A tryptophan on a helix stands out at the site studied here, among other aromatic rings and a mix of charged side chains. The target is a DUF1684 domain-containing protein from the Terrabacteria group, and the binder is a 94-residue minibinder.

Target sequence: MARTQESAVARWRRDKDRYFESSPDAPVEGPFAGLTYYPEDGAYAVEALLEPFDPPQTVWLTTSAGDAQPYRRYGRATFTLAGRTLQLTLFVPAHLASGEPERFFIPFRDATSGTETYGAGRYLEAGAATGGRVTLDFNYAYHPFCAYSARYRCPLPPAENHLGVPIRAGERLPDAPREG

Starting binder: MTEFERDLKRAKEILAKRGYKLVDMGWGLMVAPKGDDDAKNLKKLYPQIKQAVIFRDKSPEEVREIMKERLKREIDVDDPELVDLMVRMILELR

Structure prediction before any mutation:
């Protein structure tokens, strides 16, 4: 009945499924059976304190194909999740804006990688910082396209973004264990 | 500002004059009418910029035809400047 009561995460997931199912550019080859996600959980939407690096440095992130792509290490986001203080470095593609970014790219691994989620890690996007803070909503975490096809070359999470805890939110593997 | 950034800004201006906005979904760059419920009218026009590798093996002419057809099909836009901008951005990223 009420699509107007659909959460933003649920809408994002529905639009992604439509894209994966119908687009000739979609990364899945063959029949599309839908994507799998952890249940939406508000505890995985956190506010992080963003400490920009001065100056930000261009780094080359290794890709799944063994080459590298340039990114700017913009800053460090510090946040609390399940009583743990965690940090992630936020990146901006080096070919894009040199001012204050409107969006951040956050490749990461966590304790689910290789079991419940894609082994090489997942991606998260975040919007512009406001008042020195950025929202990290892991319910939007998604698998890189290389999780679906080896023809893609996808940046791998750098070691600084390897979290030692499970982030059980966002996209997951279809055969992952059930969560209670 | 890089040439890519100028092209992106110009493409956004052209779309805005026609009543559309770009929506970055993370996994893809979409368009939606301004002021509309994005859930009902999202259209896929542009592959994820940072992962435009899917055009790697296509000629510039092939990329151009794909983007021209997609703009016409999805939002009824026939704008050679917009097509040129999208082609340049895609070719730079692949």
């Amino acid at each position: 009945m009420a699509r107007t009561q659909e959460s933003a995460v649920a809408r994002w997931r529905r639009d992604k499924d439509r894209y994966f199912e119908s687009s000739p550019d979609a990364p899945v080859e063959g029949p599309f059976a839908g994507l799998t996600y952890y249940p939406e959980d508000g505890a995985y939407a956190v506010e992080a304190l963003l400490e920009p690096f001065d100056p930000p440095q261009t780094v080359w992130l290794t890709t799944s194909a063994g080459d590298a792509q340039p990114y700017r290490r913009y800053g460090r986001a510090t946040f609390t999740l399940a009583g743990r203080t965690l940090q992630l470095t936020l990146f901006v593609p080096a070919h894009l804006a040199s001012g204050e970014p409107e969006r951040f790219f956050i490749p990461f691994r966590d304790a689910t990688s290789g079991t419940e989620t894609y082994g090489a890690g997942r991606y998260l996007e975040a919007g512009a910082a406001t008042g020195g803070r950025v929202t990290l909503d892991f319910n939007y975490a998604y698998h890189p396209f290389c999780a679906y096809s080896a023809r893609y070359r996808c940046p791998l999470p750098p070691a600084e973004n390897h979290l030692g805890v499970p982030i059980r939110a966002g996209e997951r593997l279809p055969d992952a264990p059930r969560e209670g | 500002m890089t040439e890519f950034e100028r092209d992106l800004k110009r493409a956004k201006e052209i779309l805005a004059k026609r009543g559309y906005k770009l929506v970055d979904m993370g996994w893809g760059l979409m368009v939606a009418p301004k002021g509309d419920d994005d859930a009902k009218n999202l259209k896929k026009l542009y592959p994820q910029i940072k992962q435009a590798v899917i055009f790697r093996d296509k000629s510039p002419e092939e990329v151009r035809e794909i983007m021209k057809e997609r703009l016409k099909r999805e939002i009824d836009v026939d704008d050679p400047e917009l097509v040129d901008l999208m082609v340049r951005m895609i070719l730079e990223l692949r």

All structures and binding effects here are computer predictions, not measurements. Each mutant is made from and compared with the incumbent, the best design so far. Edited residues always belong to the binder. The starting design cannot be placed reliably on the target, so its contacts are unknown.

## Mutant 1: position 5

Q: What follows from shortening Glu5 to Asp in the first helix?

A: The mutant is a poorer predicted binder and is dropped. Its placement is also uncertain, so contacts offer no explanation.

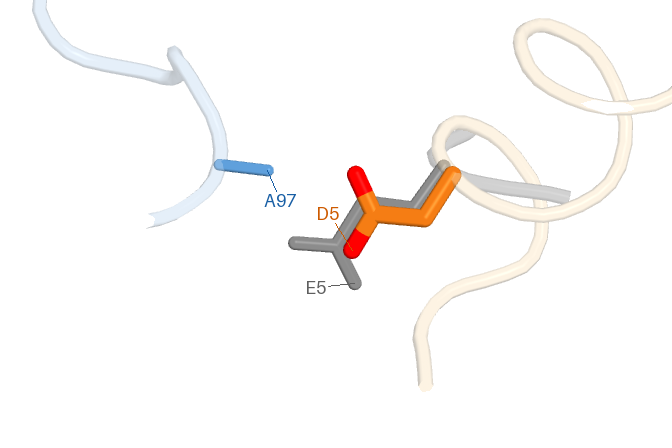
Glu5 to Asp near target Ala97, with the old side chain gray, the new one orange and target residues blue. Each close-up shows one of several predicted models, with close polar atoms joined by dashes; the text goes by what most predictions agree on, which may be fewer bonds.

## Mutant 2: position 53

Q: How does a polar swap in a loop, Val53 to Gln, fare?

A: Predicted binding is about the same, still without a dependable pose. Val53 stays.

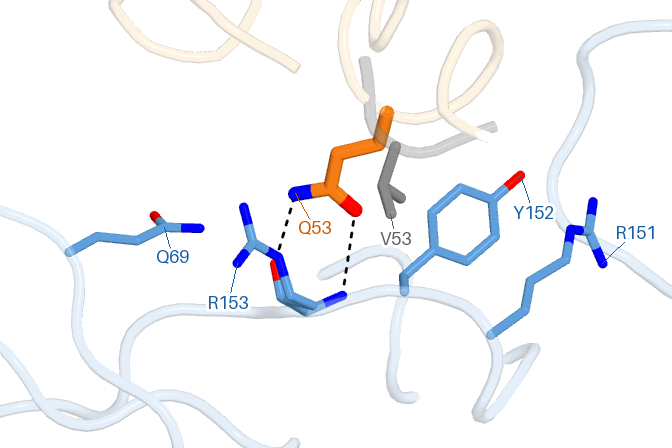
Val53 to Gln, with target Arg151, Tyr152 and Arg153.

## Mutant 3: position 27

Q: What if a loop ring becomes a charged chain, Trp27 to Lys?

A: This is predicted to diminish binding, and Trp27 stays. The pose remains unsettled, though losing a broad packing surface is a plausible cause.

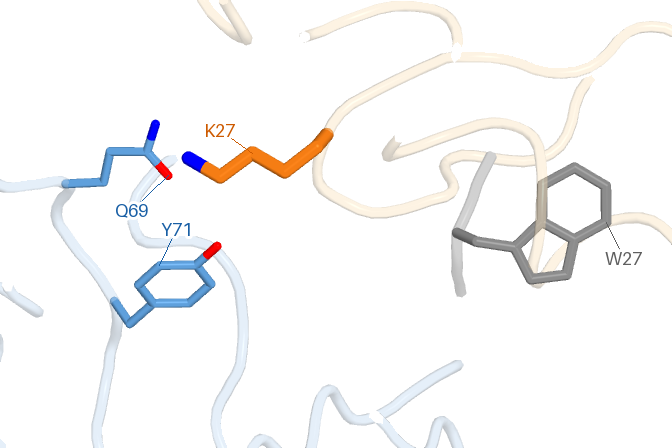
Trp27 to Lys, with target Gln69 and Tyr71.

## Mutant 4: position 23

Q: What does Val23 to Arg do in the first strand?

A: The modelled interface improves greatly, making this the incumbent. A credible pose appears, with Arg23 forming a salt bridge to target Asp15 despite the like charge of target Arg11 nearby. That pairing may help orient the binder.

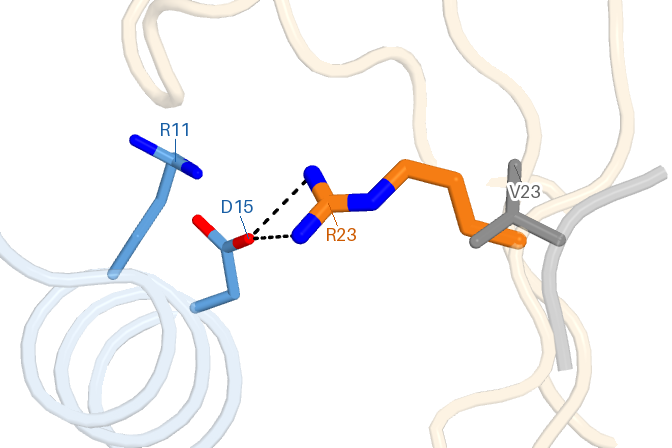
Val23 to Arg, with target Arg11 and Asp15.

## Mutant 5: position 25

Q: Loop residue Met25 lies against target Trp12 and Asp15 and makes a backbone hydrogen bond to that tryptophan. What comes of Met25 to Ser?

A: The mutant is a far poorer predicted binder, with no reliable pose, and is discarded. Serine is probably too small and polar to cover the ring as methionine does.

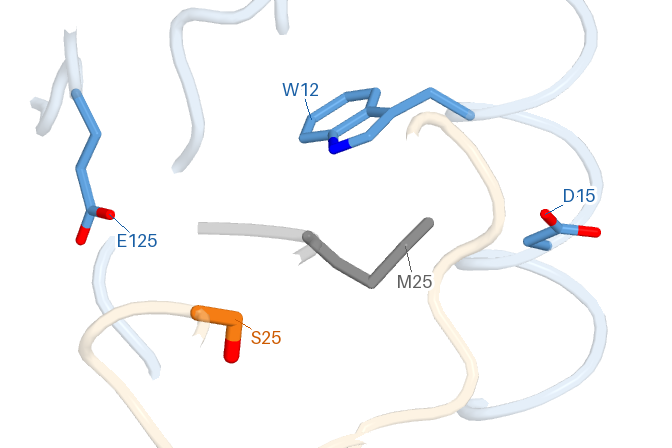
Met25 to Ser, overlaid on the earlier pose with target Trp12 and Asp15.

## Mutant 6: positions 38, 40 and 50

Q: In the loops, Asp38 pairs with target Arg3, Lys40 grazes target Arg14, and Lys50 pairs with target Glu125 near Arg103. What about Asp38 to Lys, Lys40 to Gly and Lys50 to Asn together?

A: The modelled interface deteriorates, and the incumbent stands. The binder sits differently: Gly40 bonds backbone to backbone with target Glu125, while Lys38 and Asn50 find no lasting partner. The lost salt bridges may matter, but no single edit can be blamed.

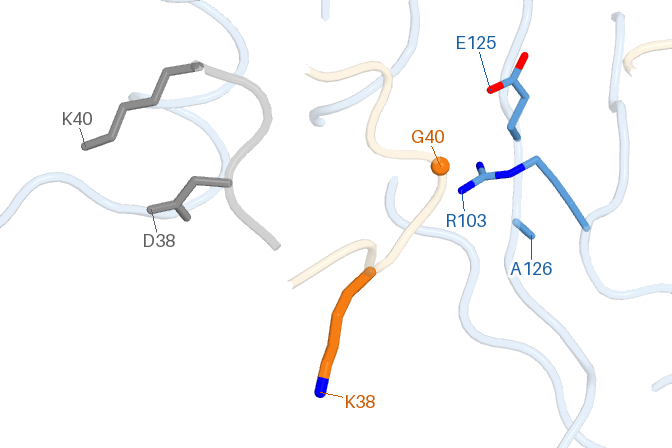
Asp38 to Lys and Lys40 to Gly, with target Arg103 and Glu125.

## Mutant 7: positions 37, 42 and 56

Q: Among loop residues, Asp37 makes a backbone hydrogen bond to target Arg11, Leu42 rests on target Asp15, and Arg56 presses against target Arg153. How do Asp37 to Asn, Leu42 to Gln and Arg56 to Lys fare?

A: Together they are predicted to boost binding, and all are carried forward. Asn37 keeps the bond, Gln42 skims target Arg11 and Asp15, and Lys56 loses steady contact. Binder Glu5 gains a hydrogen bond to target Ser98's backbone. Less repulsion from target Arg153 may help, though the credit is shared.

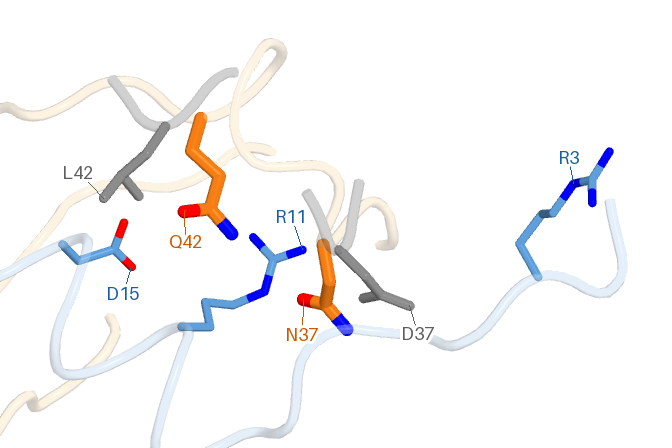
Asp37 to Asn and Leu42 to Gln, with target Arg11 and Asp15.

## Mutant 8: positions 25, 45 and 50

Q: Met25 contacts target Trp12, loop residue Leu45 has no steady partner, and Lys50 pairs with target Glu125. What follows from Met25 to Ser, Leu45 to Arg and Lys50 to Asn?

A: The modelled interface deteriorates sharply, leaving no trustworthy pose, and the set is dropped. Ser25 was costly alone and may account for part of this.

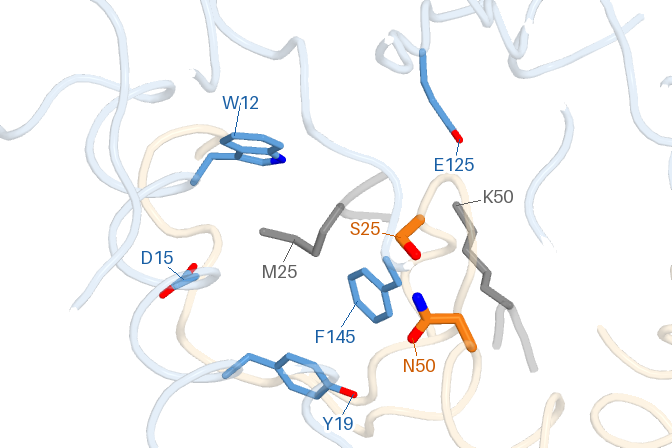
Met25 to Ser and Lys50 to Asn, overlaid on the earlier pose with target Trp12 and Glu125.

## Mutant 9: positions 5, 50 and 70

Q: Glu5 touches target Leu96 and hydrogen-bonds to target Ser98. Lys50 pairs with target Glu125, and Arg70, in the second helix, with target Asp25. What about Glu5 to Pro, Lys50 to Arg and Arg70 to Lys?

A: A much poorer predicted binder results, with uncertain placement, and nothing is kept. Proline cannot make glutamate's side-chain bonds and may distort the helix, but its role is not isolated.

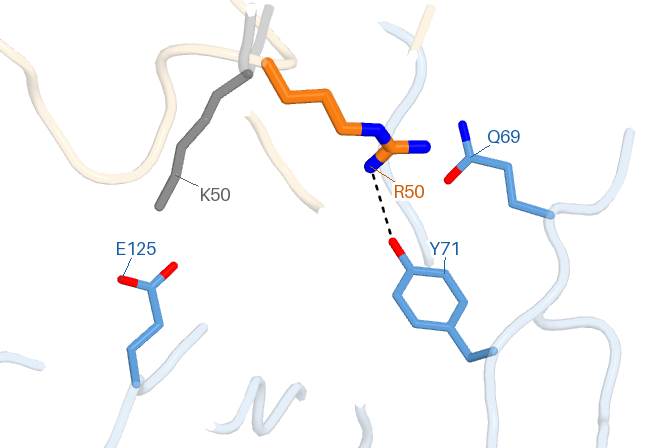
Lys50 to Arg, with target Gln69, Tyr71 and Glu125.

## Mutant 10: positions 24, 53 and 70

Q: Strand residue Asp24 holds target Arg103 by a salt bridge and backbone hydrogen bond. Val53 lies on target Tyr152 and Arg153, and Arg70 pairs with target Asp25. How do Asp24 to Arg, Val53 to Ala and Arg70 to Met fare?

A: They are predicted to diminish binding greatly and are dropped. No dependable pose remains. Charge reversal beside target Arg103, reduced packing and a lost ion pair could each contribute.

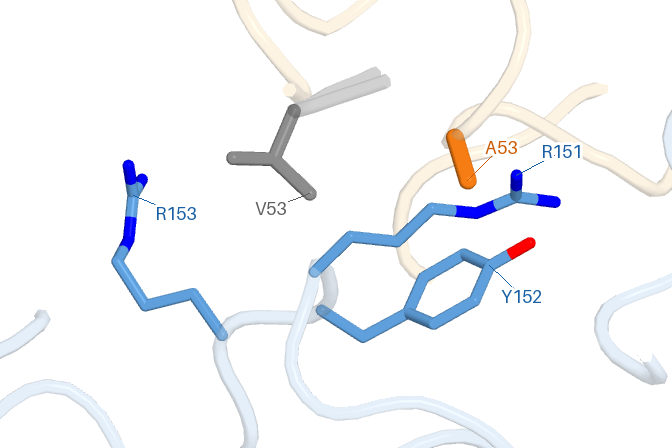
Val53 to Ala, overlaid on the earlier pose with target Tyr152 and Arg153.

## Mutant 11: position 45

Q: Leu45 makes no lasting target contact. What does Leu45 to Arg do alone?

A: The modelled interface deteriorates severely and the pose becomes unreliable, so Leu45 stays. Contacts do not explain this; the leucine may support the binder's own loop.

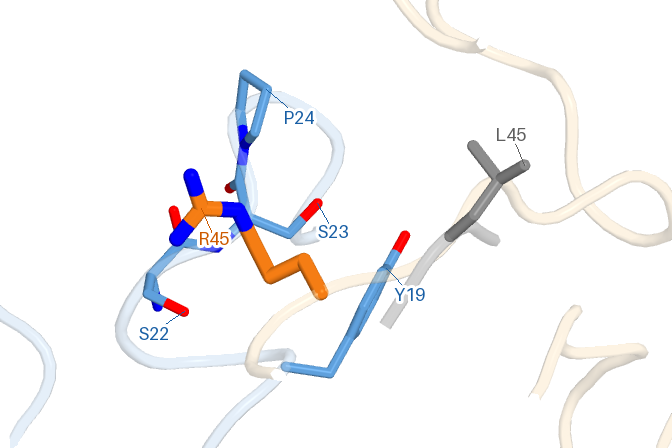
Leu45 to Arg, overlaid on the earlier pose with target Tyr19 and Pro24.

## Mutant 12: positions 24, 93 and 94

Q: Asp24 pairs with target Arg103, Leu93 in the third helix rests on target His95, and terminal Arg94 brushes target Arg153. What comes of Asp24 to Met, Leu93 to Ile and Arg94 to Tyr?

A: This far poorer predicted binder is set aside. In a shifted pose, Met24 meets target Pro93 and Leu96, Ile93 only grazes target Pro70 and His95, and Tyr94 makes backbone hydrogen bonds with target Gln69 and Arg153. Losing the Arg103 salt bridge is a plausible cause, though not tested separately.

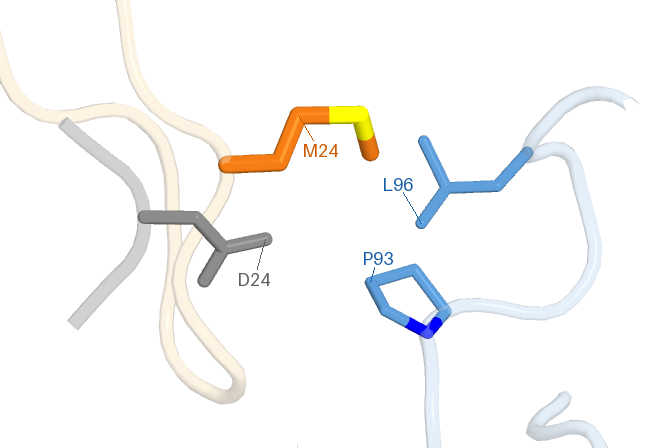
Asp24 to Met, overlaid on the new pose with target Pro93 and Leu96.

## Mutant 13: position 26

Q: Loop residue Gly26 hydrogen-bonds through its backbone to target Tyr142. What happens with Gly26 to Gln?

A: The edit is predicted to diminish binding steeply and is not kept. Gln26 lies against target Trp12 and Tyr142, but the hydrogen bond disappears and binder Met25 loses its hold on that tryptophan. The added side chain probably crowds the loop.

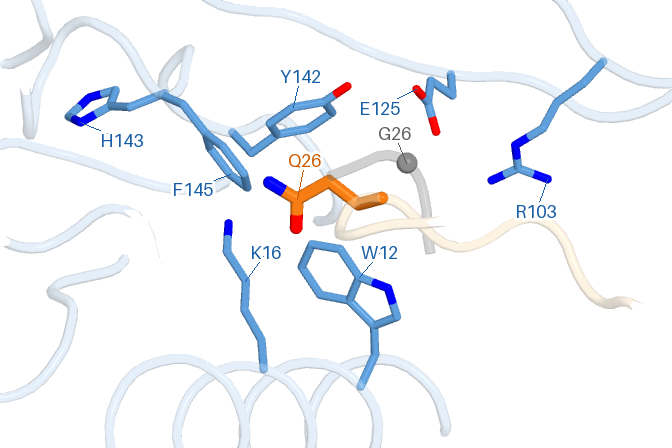
Gln replacing Gly26, with target Trp12 and Tyr142.

## Mutant 14: position 38

Q: Asp38 now only brushes target Arg11. How does Asp38 to Lys fare alone?

A: It gives a better predicted binder, the new incumbent. Lys38 has no steady partner, while binder Gln48 gains packing against target Tyr19, so the benefit seems indirect. Mutant 6 carried this edit too, but with other edits and a different parent.

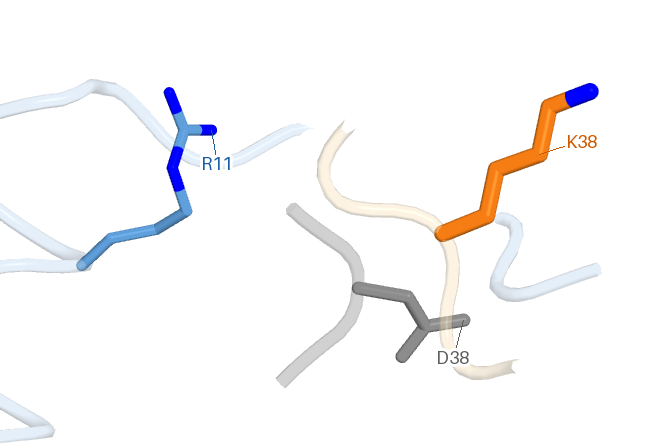
Asp38 to Lys, with target Arg11.

## Mutant 15: position 26

Q: Gly26 still bonds to target Tyr142. What does Gly26 to Gln do in this incumbent?

A: Again the modelled interface deteriorates greatly, and glycine stays. Gln26 presses on target Trp12, Glu125 and Tyr142, while binder Asp24 loses its backbone bond to target Arg103. Disturbed neighbours in both mutants suggest there is little room here.

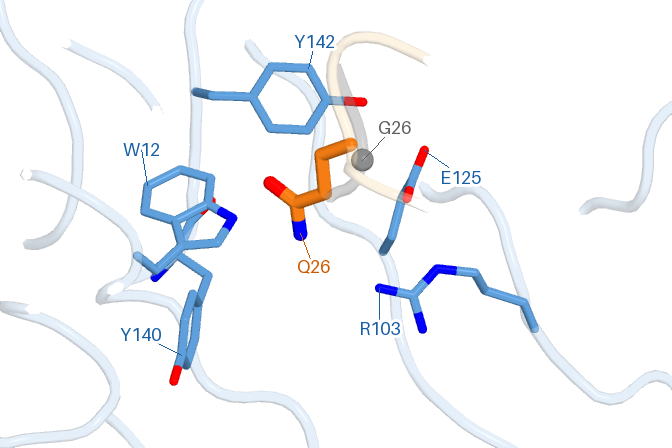
Gly26 to Gln, with target Trp12, Glu125 and Tyr142.

## Mutant 16: position 45

Q: Leu45 still lacks a steady target partner. What follows from Leu45 to Arg now?

A: The mutant is a far poorer predicted binder and is dropped. Arg45 finds no partner either, but the pose shifts, breaking binder Lys44's salt bridge to target Asp15 and binder Asp24's backbone bond to target Arg103. This again suggests a structural role for leucine.

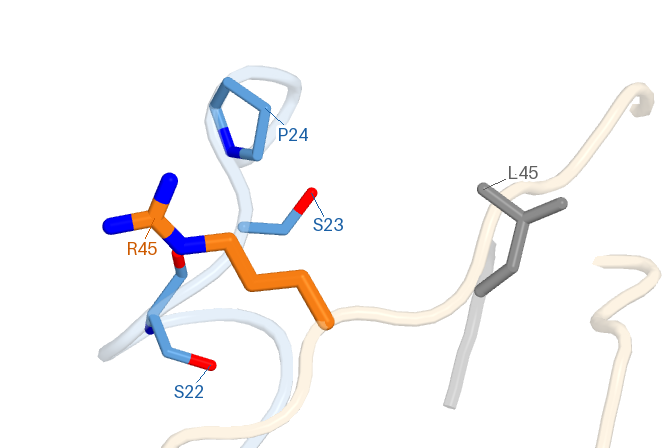
Leu45 to Arg, overlaid on the new pose with target Ser22, Ser23 and Pro24.

## Mutant 17: position 50

Q: Lys50 pairs with target Glu125, close to the positive target Arg103. What does Lys50 to Asn do alone?

A: It is predicted to diminish binding greatly, so Lys50 stays. Asn50 makes no lasting contact, the pose shifts, and binder Trp27 leaves target Phe145. The salt bridge apparently outweighs the nearby repulsion.

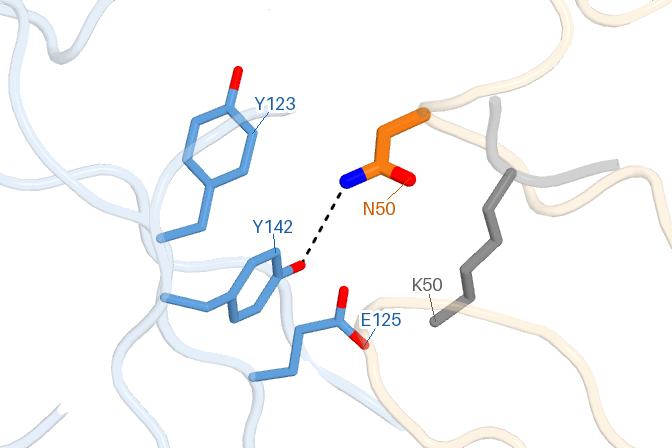
Lys50 to Asn, overlaid on the new pose with target Glu125 and Tyr142.

## Mutant 18: position 92

Q: Glu92, in the third helix, just reaches target His95. What about Glu92 to Asp?

A: The modelled interface deteriorates, and Glu92 stays. Asp92 has no steady contact, and binder Gln48 loses its packing against target Asp25. Shorter reach or aspartate's weaker helix preference may be responsible.

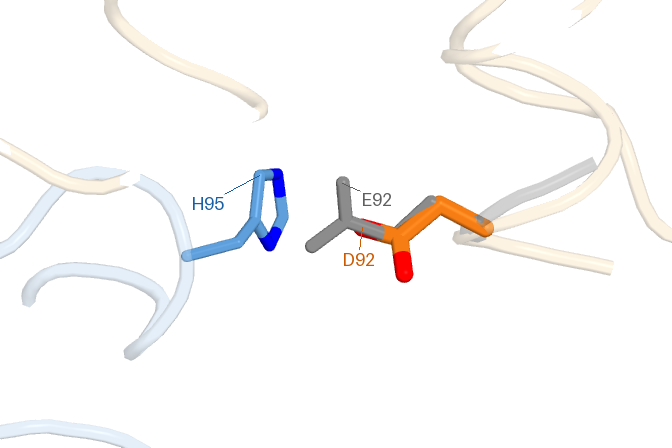
Glu92 to Asp, with target His95.

## What the predictions favor

The best design is mutant 14, a far better predicted binder than the start, with a confidently modelled interface. It carries Val23 to Arg, Asp37 to Asn, Asp38 to Lys, Leu42 to Gln and Arg56 to Lys.

Final binder: MTEFERDLKRAKEILAKRGYKLRDMGWGLMVAPKGDNKAKNQKKLYPQIKQAVIFKDKSPEEVREIMKERLKREIDVDDPELVDLMVRMILELR

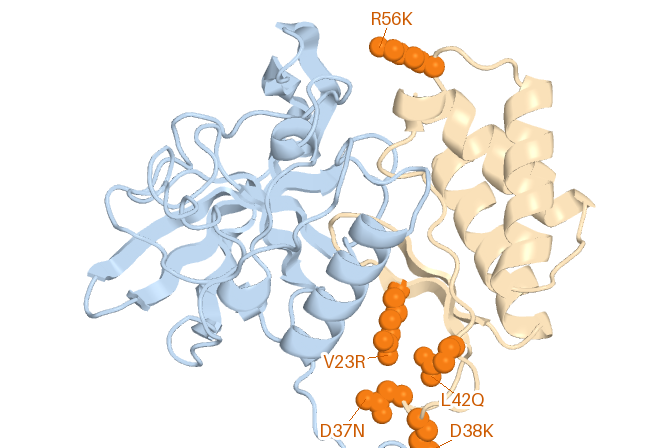
The final complex, with the target pale blue, the binder pale orange and side chains that differ from the start as orange spheres.

The predictions favor a core of binder residues 24 to 27: aspartate against target Arg103, methionine on target Trp12, glycine bonding to target Tyr142, and tryptophan among target Trp12, Tyr19, Tyr142 and Phe145.

Around it, they favor positive side chains facing the target's acids: Lys50 with Glu125, Lys44 with Asp15 and Arg70 with Asp25. Binder Val53 and Ile54 supply nonpolar packing on target Tyr152, while binder Phe4, Glu5 and Leu93 meet the target's His95 to Ser98 loop. Of these, only Lys50 was changed alone in a well-defined pose.

Binder Arg23 brought the large predicted gain, although its salt bridge does not persist in the final model. Like Lys38 and Leu45, it seems to matter without steady contact.

The predictions argue against a small polar residue at binder position 25, added bulk at 26, lysine at 27, arginine at 45, loss of the positive charge at 50, and shortening Glu5 or Glu92 to aspartate.